The target is a RidA family protein from Streptomyces.

Target sequence: MVVGLGRACPGGDFAAQVALAFDRLRSAPAGTGLGYQHVVRLGTFVMEHDLDKLNVLGKELHARFGDRPPAQTLSGAASLALPGMLFEVDAVAVRP

Starting nanobody, numbered sequentially along the chain: QVQLQESGGGLVQAGGSLRLSCAASRSLHKIYVLNWYRQPPGMQRELVATILSNGKIKYADSVKGRFTISRDRARNTVYLQMNSLKPEDTGVYYCNAIDYDEESGLLGFYWGQGTQVTVSS

Co-folded model of the target and the binder:
Amino acid sequence: MVVGLGRACPGGDFAAQVALAFDRLRSAPAGTGLGYQHVVRLGTFVMEHDLDKLNVLGKELHARFGDRPPAQTLSGAASLALPGMLFEVDAVAVRP
Amino acid sequence: QVQLQESGGGLVQAGGSLRLSCAASRSLHKIYVLNWYRQPPGMQRELVATILSNGKIKYADSVKGRFTISRDRARNTVYLQMNSLKPEDTGVYYCNAIDYDEESGLLGFYWGQGTQVTVSS
């Protein structure tokens, strides 16, 4: 079992931060030999969550995981790790 | 878990109409968000229309006034009525559902396989 984190950088709009966070999740050091297909659960954290952001997230999930992305716990937040950060993601992956 | 299946795509002349259907494996009133997306050739998927469980509807600006999303709860089907079609509307149309699984307590995102719409000039 491997846990990964993807954090955006401050700057850019919400969609850009979601994309960056997932790119960083893919590159996590603990994920040697593992990819998105090994992810079994996501935790997502969205600044001031709303429907528009939910739909942006759904599009990004499809781009990276296909038609059946892992199920997730989604939390709305008043603040994240850094000022200007709009999105964070963690993941649990399992080796086959 | 929700399975979605789109139908109703085809070839149509500019100015024409099509109605897409998306059949859901679960009762629609238990699905929180239903979306139509489209993917034009060589481009990313883009949101076209949304209907929420509470009945609120939103459209992309590019289709407003021409497209209508609706649902039939008795048939567990969501529809996209597309009028005054333009060549720019060409693409693969996808149904998407966002649902809360009461057994696991998790949110799930579900997609259909897509249906091709081709609008010839």
């Amino acid at each position: 079992m491997v846990v990964g984190l993807g954090r955006a950088c401050p700057g850019g709009d919400f969609a850009a931060q979601v994309a960056l966070a997932f790119d960083r999740l893919r590159s996590a050091p603990a994920g040697t030999g593992l990819g998105y297909q090994h992810v079994v659960r996501l935790g997502t954290f969205v600044m001031e969550h709303d429907l528009d952001k939910l739909n942006v997230l759904g599009k990004e999930l499809h781009a990276r995981f296909g038609d059946r992305p892992p199920a997730q716990t989604l939390s709305g937040a008043a603040s994240l790790a850094l000022p200007g950060m709009l999105f964070e993601v963690d993941a649990v992956a399992v080796r086959p | 878990q929700v399975q979605l299946q789109e139908s109703g795509g085809g070839l149509v002349q500019a100015g024409g109409s099509l109605r897409l259907s998306c059949a859901a494996s679960r009762s629609l009133h238990k699905i929180y968000v239903l979306n139509w997306y489209r993917q034009p050739p060589g481009m990313q998927r883009e949101l076209v229309a949304t209907i929420l469980s509470n009945g609120k509807i939103k459209y992309a600006d590019s289709v407003k006034g021409r497209f209508t999303i609706s649902r039939d709860r008795a048939r567990n089907t969501v529809y996209l009525q597309m009028n005054s079609l333009k060549p720019e509307d060409t693409g693969v149309y996808y149904c998407n559902a966002i649902d809360y699984d009461e057994e696991s307590g998790l949110l799930g995102f579900y997609w259909g396989q897509g249906t091709q719409v081709t609008v010839s000039s």

All structures and binding effects described here are predicted by computation, and none has been measured.

The first candidate changes two residues in the binder's CDR3, L to Y at position 107 and F to D at position 109, and it underperforms the starting design in silico. Neither sequence can be placed reliably on the target, so no contacts explain the difference. The starting design remains the parent, the best design so far and the one that receives the next mutations.

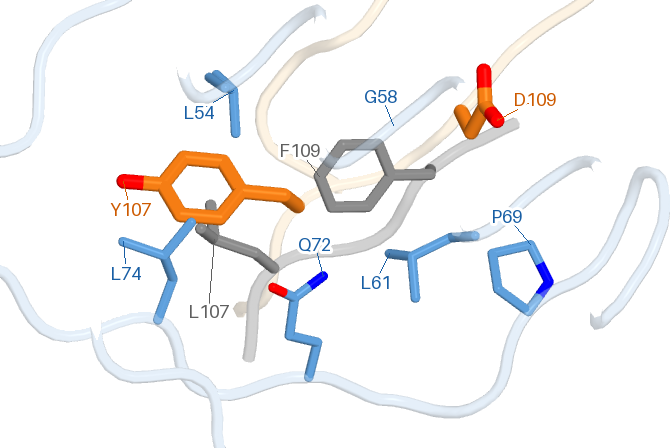
L to Y at 107 and F to D at 109 near target L54, L61, Q72 and L74, with old side chains gray, new ones orange and target residues blue. In every panel, a dashed line is a polar contact in that particular model; a bond that most other predictions lack is treated as absent in the text.

With L to D at position 107 and Y to K at position 110, predicted binding is essentially unchanged. Two charges replace a hydrophobic and an aromatic side chain in CDR3, but the binding mode stays uncertain, and the parent is kept.

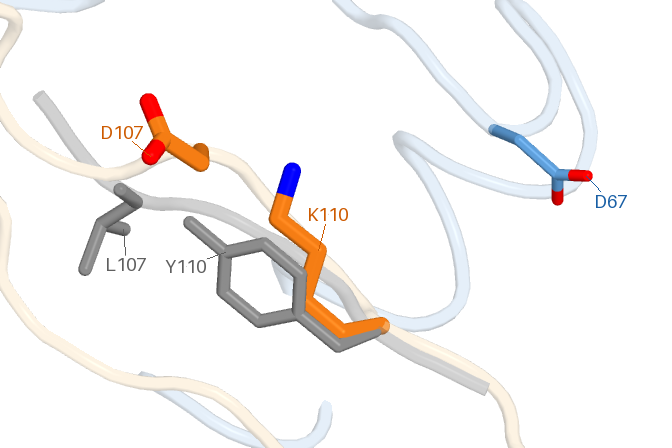
L to D at 107 and Y to K at 110 near target D67, with the old binder laid onto the new pose.

Combining L to I at position 52, in CDR2, with L to S at position 107 reduces predicted binding. There is still no trustworthy interface from which to read a cause, and both mutations are dropped.

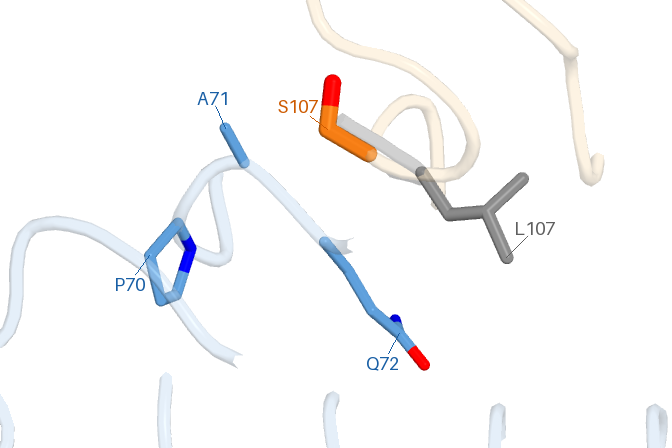
L to S at 107 near target P70, A71 and Q72, with the old binder laid onto the new pose.

The next candidate carries V to I at position 33, in CDR1, and L to A at position 107. It outperforms the parent by a wide margin in silico, and a well-defined complex appears. Binder I33 rests against L51, L54 and N55 on a target helix. Binder A107 touches target L74 and makes a backbone-to-backbone hydrogen bond with Q72 on a target strand.

The extra carbon of isoleucine may help it reach the helix's leucines, while a compact, nonpolar alanine may let CDR3 lie close to the strand. Their contributions cannot be separated, and both pass into the new parent.

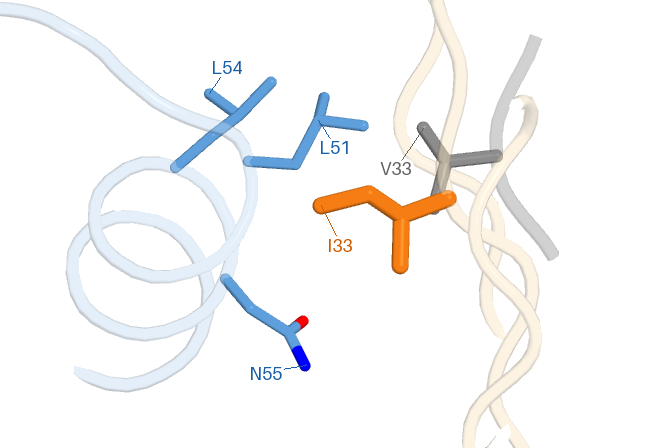
V to I at 33 beside target L51, L54 and N55.

Predicted binding is sharply reduced by I to L at position 33 together with G to A at position 105. Leucine keeps the contacts with target L51 and L54 but loses N55. Binder G105 had a backbone hydrogen bond to target L74, whereas alanine only grazes the strand here. Binder Y100 also loses its hold on L74, and binder framework residue R45 loses its salt bridge to target D67. A new contact between binder T50 and target L51 does not compensate. Such scattered changes suggest that the whole binder has shifted, and either mutation could be responsible.

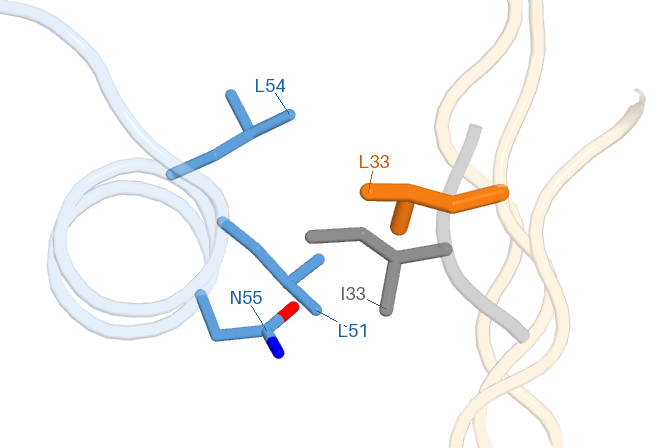
I to L at 33 beside target L51, L54 and N55.

A candidate with S to D at position 53 and F to L at position 109 underperforms heavily in silico, and its placement becomes unreliable. In the parent, binder S53 merely brushes target L51, while binder F109 nestles among target L54, L57, G58, L61 and Q72. Leucine may fill that site less well, though the new charge in CDR2 could also contribute.

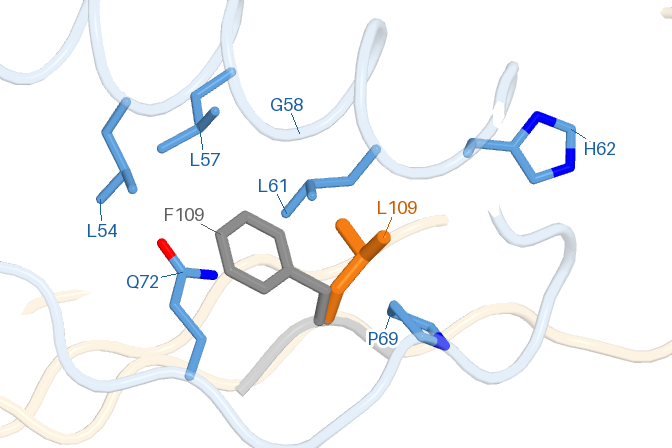
F to L at 109 among target L54, L57, G58, L61 and Q72.

On its own, F to D at position 109 greatly reduces predicted binding. No dependable complex remains, and this time the loss belongs to one position. Aspartate probably fails because it removes the ring's hydrophobic surface and brings a charge, which is costly to strip of water, up to the target's leucines.

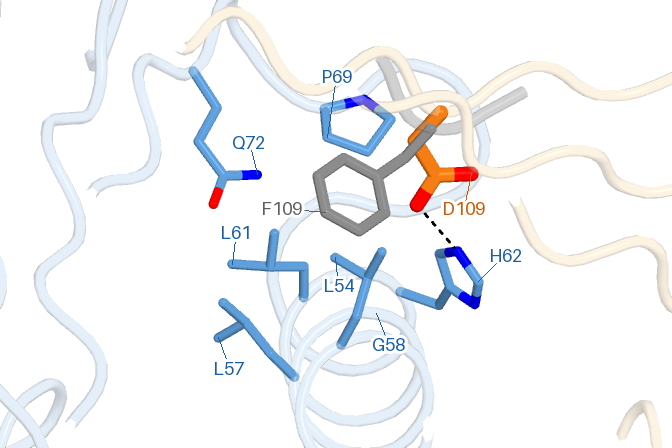
F to D at 109 among target L54, L57, G58, L61 and Q72.

Changing Y to E at position 32, in CDR1, improves predicted binding. The tyrosine made only glancing contact with target L51, whereas glutamate lies against it. Elsewhere, binder T50 gains a hydrogen bond to target N55, binder Y100 reaches target H49, and binder F109 trades target L57 for P69. No salt bridge appears for E32, so a flexible side chain may simply allow better seating than the ring did. This candidate becomes the parent.

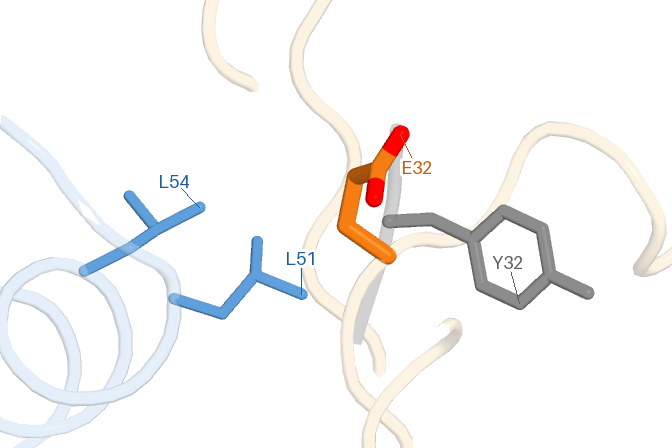
Y to E at 32 near target L51 and L54.

The mutation Y to I at position 100, in CDR3, underperforms in silico. Tyrosine contacts target H49 and L74 and hydrogen-bonds to the L74 backbone. Isoleucine, shorter and without a hydroxyl, touches target L54 instead. Binder L106 picks up target T73, but binder E32 loses L51. Hydrophobic bulk alone seems a poor substitute for tyrosine's reach and polar tip, so Y100 stays.

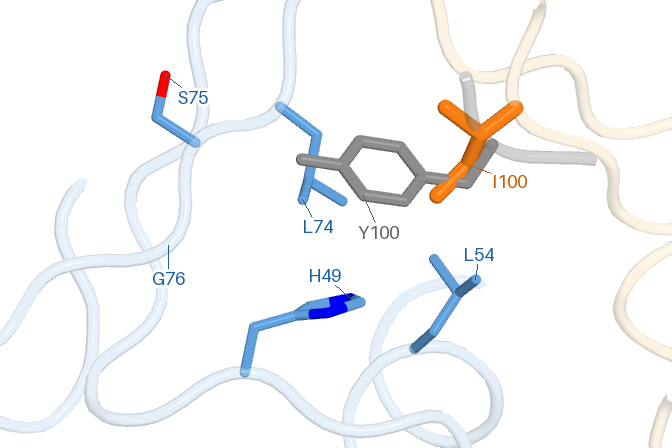
Y to I at 100 near target H49, L54, L74 and S75.

When L to D at position 52 is paired with Y to F at position 100, predicted binding falls steeply and the binding mode is no longer clear. Aspartate puts a charge where binder L52 met target L51, and phenylalanine lacks the hydroxyl available for bonding to the target's L74 backbone. Either change could explain the result.

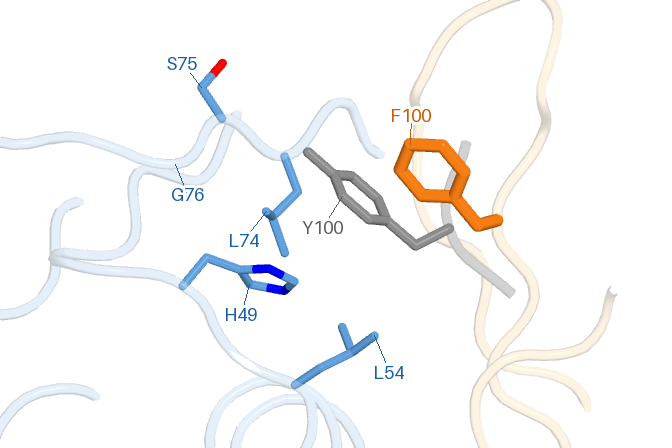
Y to F at 100 near target H49, L54 and L74, with the variant laid onto the parent's pose.

Next come L to V at position 52 and G to D at position 105, which underperform the parent severely in silico. The complex is too uncertain to inspect. Valine may be too short to reach target L51, or aspartate may disturb the backbone bond that binder G105 makes to target L74.

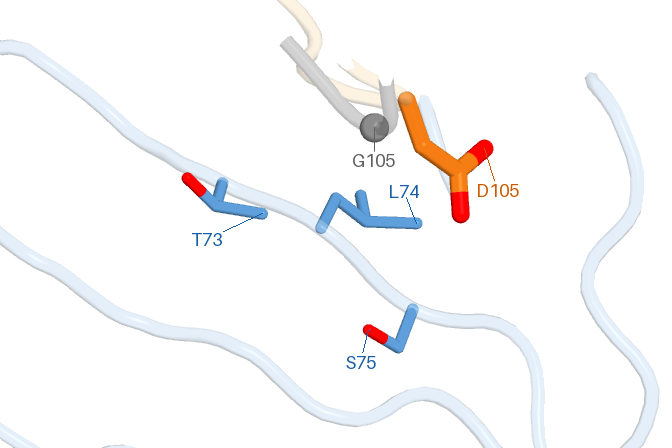
G to D at 105 beside target T73, L74 and S75, with the variant laid onto the parent's pose.

With F to I at position 109, predicted binding is reduced. Isoleucine still reaches target L61 and P69 but gives up L54, G58 and Q72, and added contact between binder A107 and Q72 does not make up for it. A hydrophobic side chain preserves a defined complex here, yet the broad ring appears necessary to span from helix to strand.

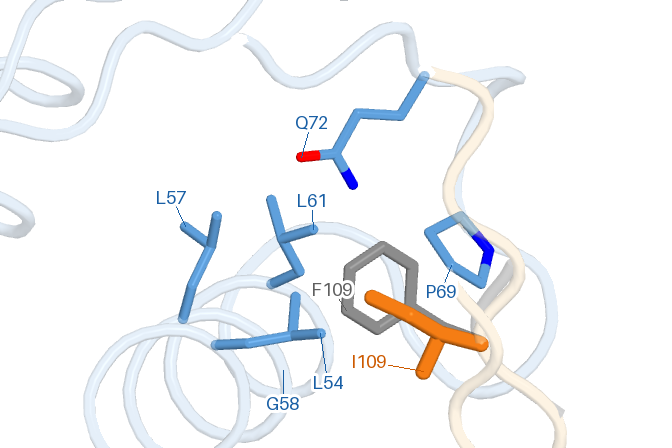
F to I at 109 among target L54, G58, L61, P69 and Q72.

The pair I to T at position 33 and S to Y at position 104 leaves predicted binding much reduced, with no reliable placement. Threonine shrinks and adds polarity to a side chain that lay against target L54 and N55. Tyrosine adds bulk where binder S104 only skimmed target T73. The blame cannot be assigned to either alone.

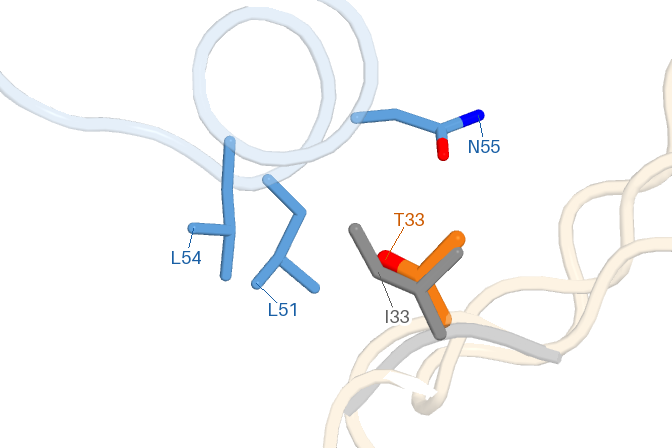
I to T at 33 near target L51, L54 and N55, with the variant laid onto the parent's pose.

A candidate bearing Y to V at position 100 and G to A at position 105 underperforms in silico. Valine loses the tyrosine's hydrogen bond and its contact with target H49, and makes only faint contact with target L54 and L74. Alanine keeps the backbone bond to L74 this time, so that bond does not require glycine. Losing the tyrosine is the likelier cause, given the earlier result with isoleucine.

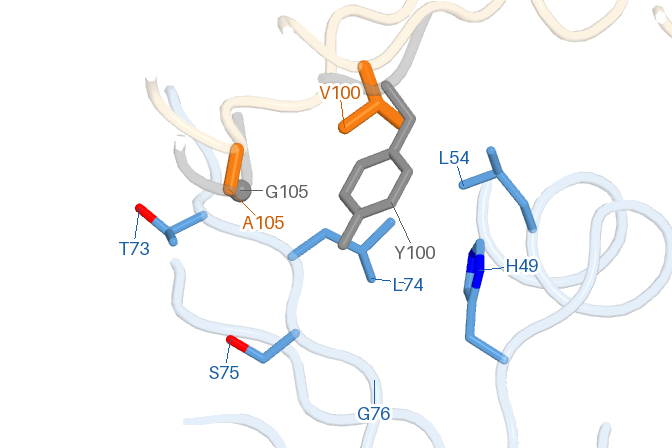
Y to V at 100 and G to A at 105 near target H49, L54, T73 and L74.

Predicted binding drops a long way with T to I at position 50 and F to G at position 109, and no convincing complex forms. Isoleucine cannot supply the side-chain hydrogen bond that threonine offered target N55, and glycine empties the site the ring filled. Since other changes at 109 already hurt, this says little about position 50.

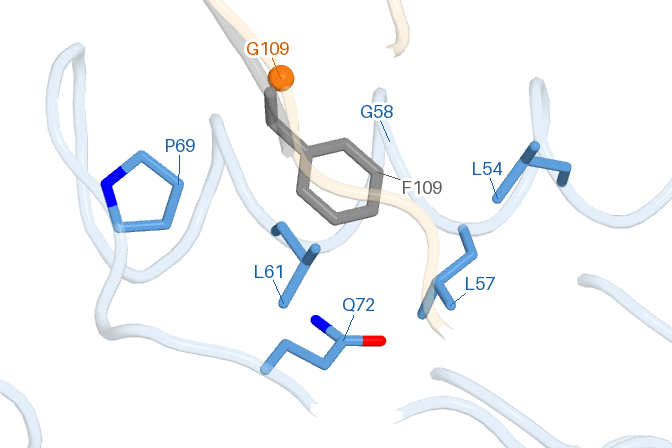
F to G at 109 among target L54, G58, L61, P69 and Q72, with the variant laid onto the parent's pose.

Tested alone, L to I at position 52 underperforms markedly in silico. Isoleucine still touches target L51, but binder E32 loses L51, binder T50 loses its bond to target N55, and binder Y100 loses target H49. Branching closer to the backbone may nudge the binder out of position. Even an isomer can be costly when neighbouring contacts depend on its shape.

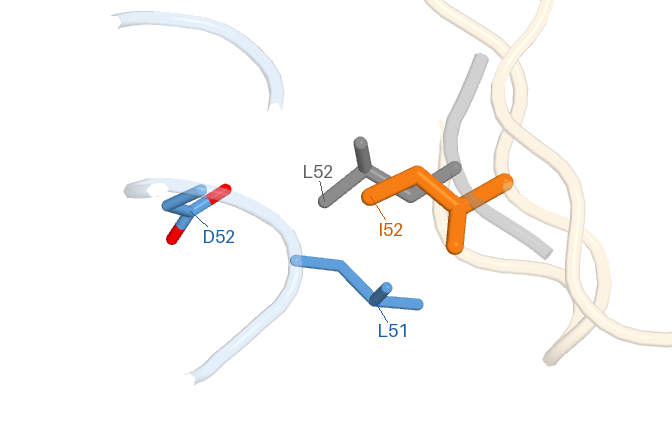
L to I at 52 beside target L51 and D52.

With E to K at position 32 and G to E at position 105, the candidate outperforms the parent in silico. Lysine lies against target L51 as glutamate did, suggesting that a long, flexible side chain matters more there than the sign of its charge. Binder E105 keeps the backbone bond to target L74 and adds both a hydrogen bond and close contact with target S75. Glutamate may reach S75 more comfortably than the shorter aspartate could, although neither was tested alone. The gain belongs to the pair, and both mutations are kept.

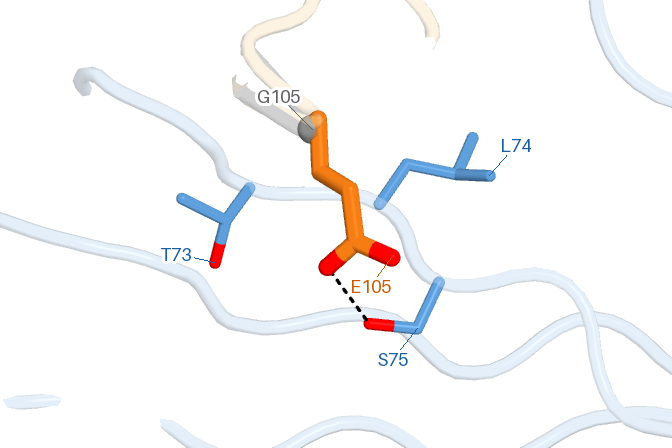
G to E at 105 beside target T73, L74 and S75.

This candidate is the best overall, and it far outperforms the starting design in silico. It carries Y to K at position 32, V to I at position 33, G to E at position 105 and L to A at position 107.

Final sequence: QVQLQESGGGLVQAGGSLRLSCAASRSLHKIKILNWYRQPPGMQRELVATILSNGKIKYADSVKGRFTISRDRARNTVYLQMNSLKPEDTGVYYCNAIDYDEESELAGFYWGQGTQVTVSS

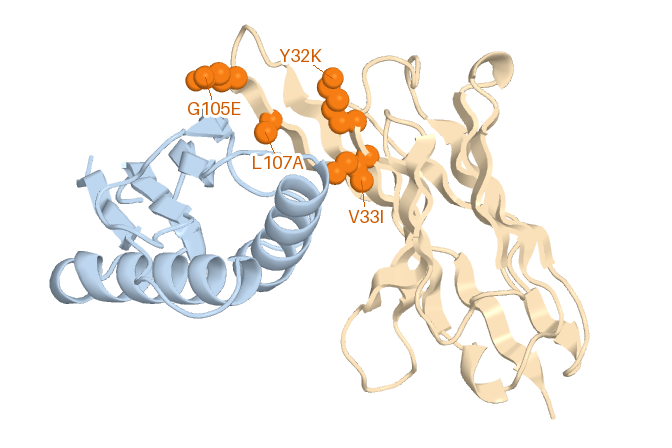
The final complex, with the target pale blue, the binder pale orange and side chains that differ from the start as orange spheres.

The predictions favor a binder that covers the target's leucine-rich helix and pairs with the neighbouring strand. Along the helix, they favor binder L52 against target L51, I33 against L51, L54 and N55, and a long, flexible side chain at 32. Binder F109 supplies the aromatic ring that bridges target L54, G58 and L61 to P69 and Q72. Along the strand, they favor tyrosine at binder position 100 and backbone hydrogen bonds from a small A107 to target Q72 and from E105 to target L74, with the glutamate also engaging S75.

Polar contacts surround this core, though none was tested in isolation. Binder N35 and T50 hydrogen-bond to target N55, binder K56 and K58 form salt bridges with target D52, and binder R45 pairs with target D67.

The predictions disfavor a charged or smaller side chain at binder position 109, an aliphatic replacement for Y100, and even the swap of leucine for isoleucine at 52. Replacing I33 also looks risky, though that evidence comes only from paired mutations.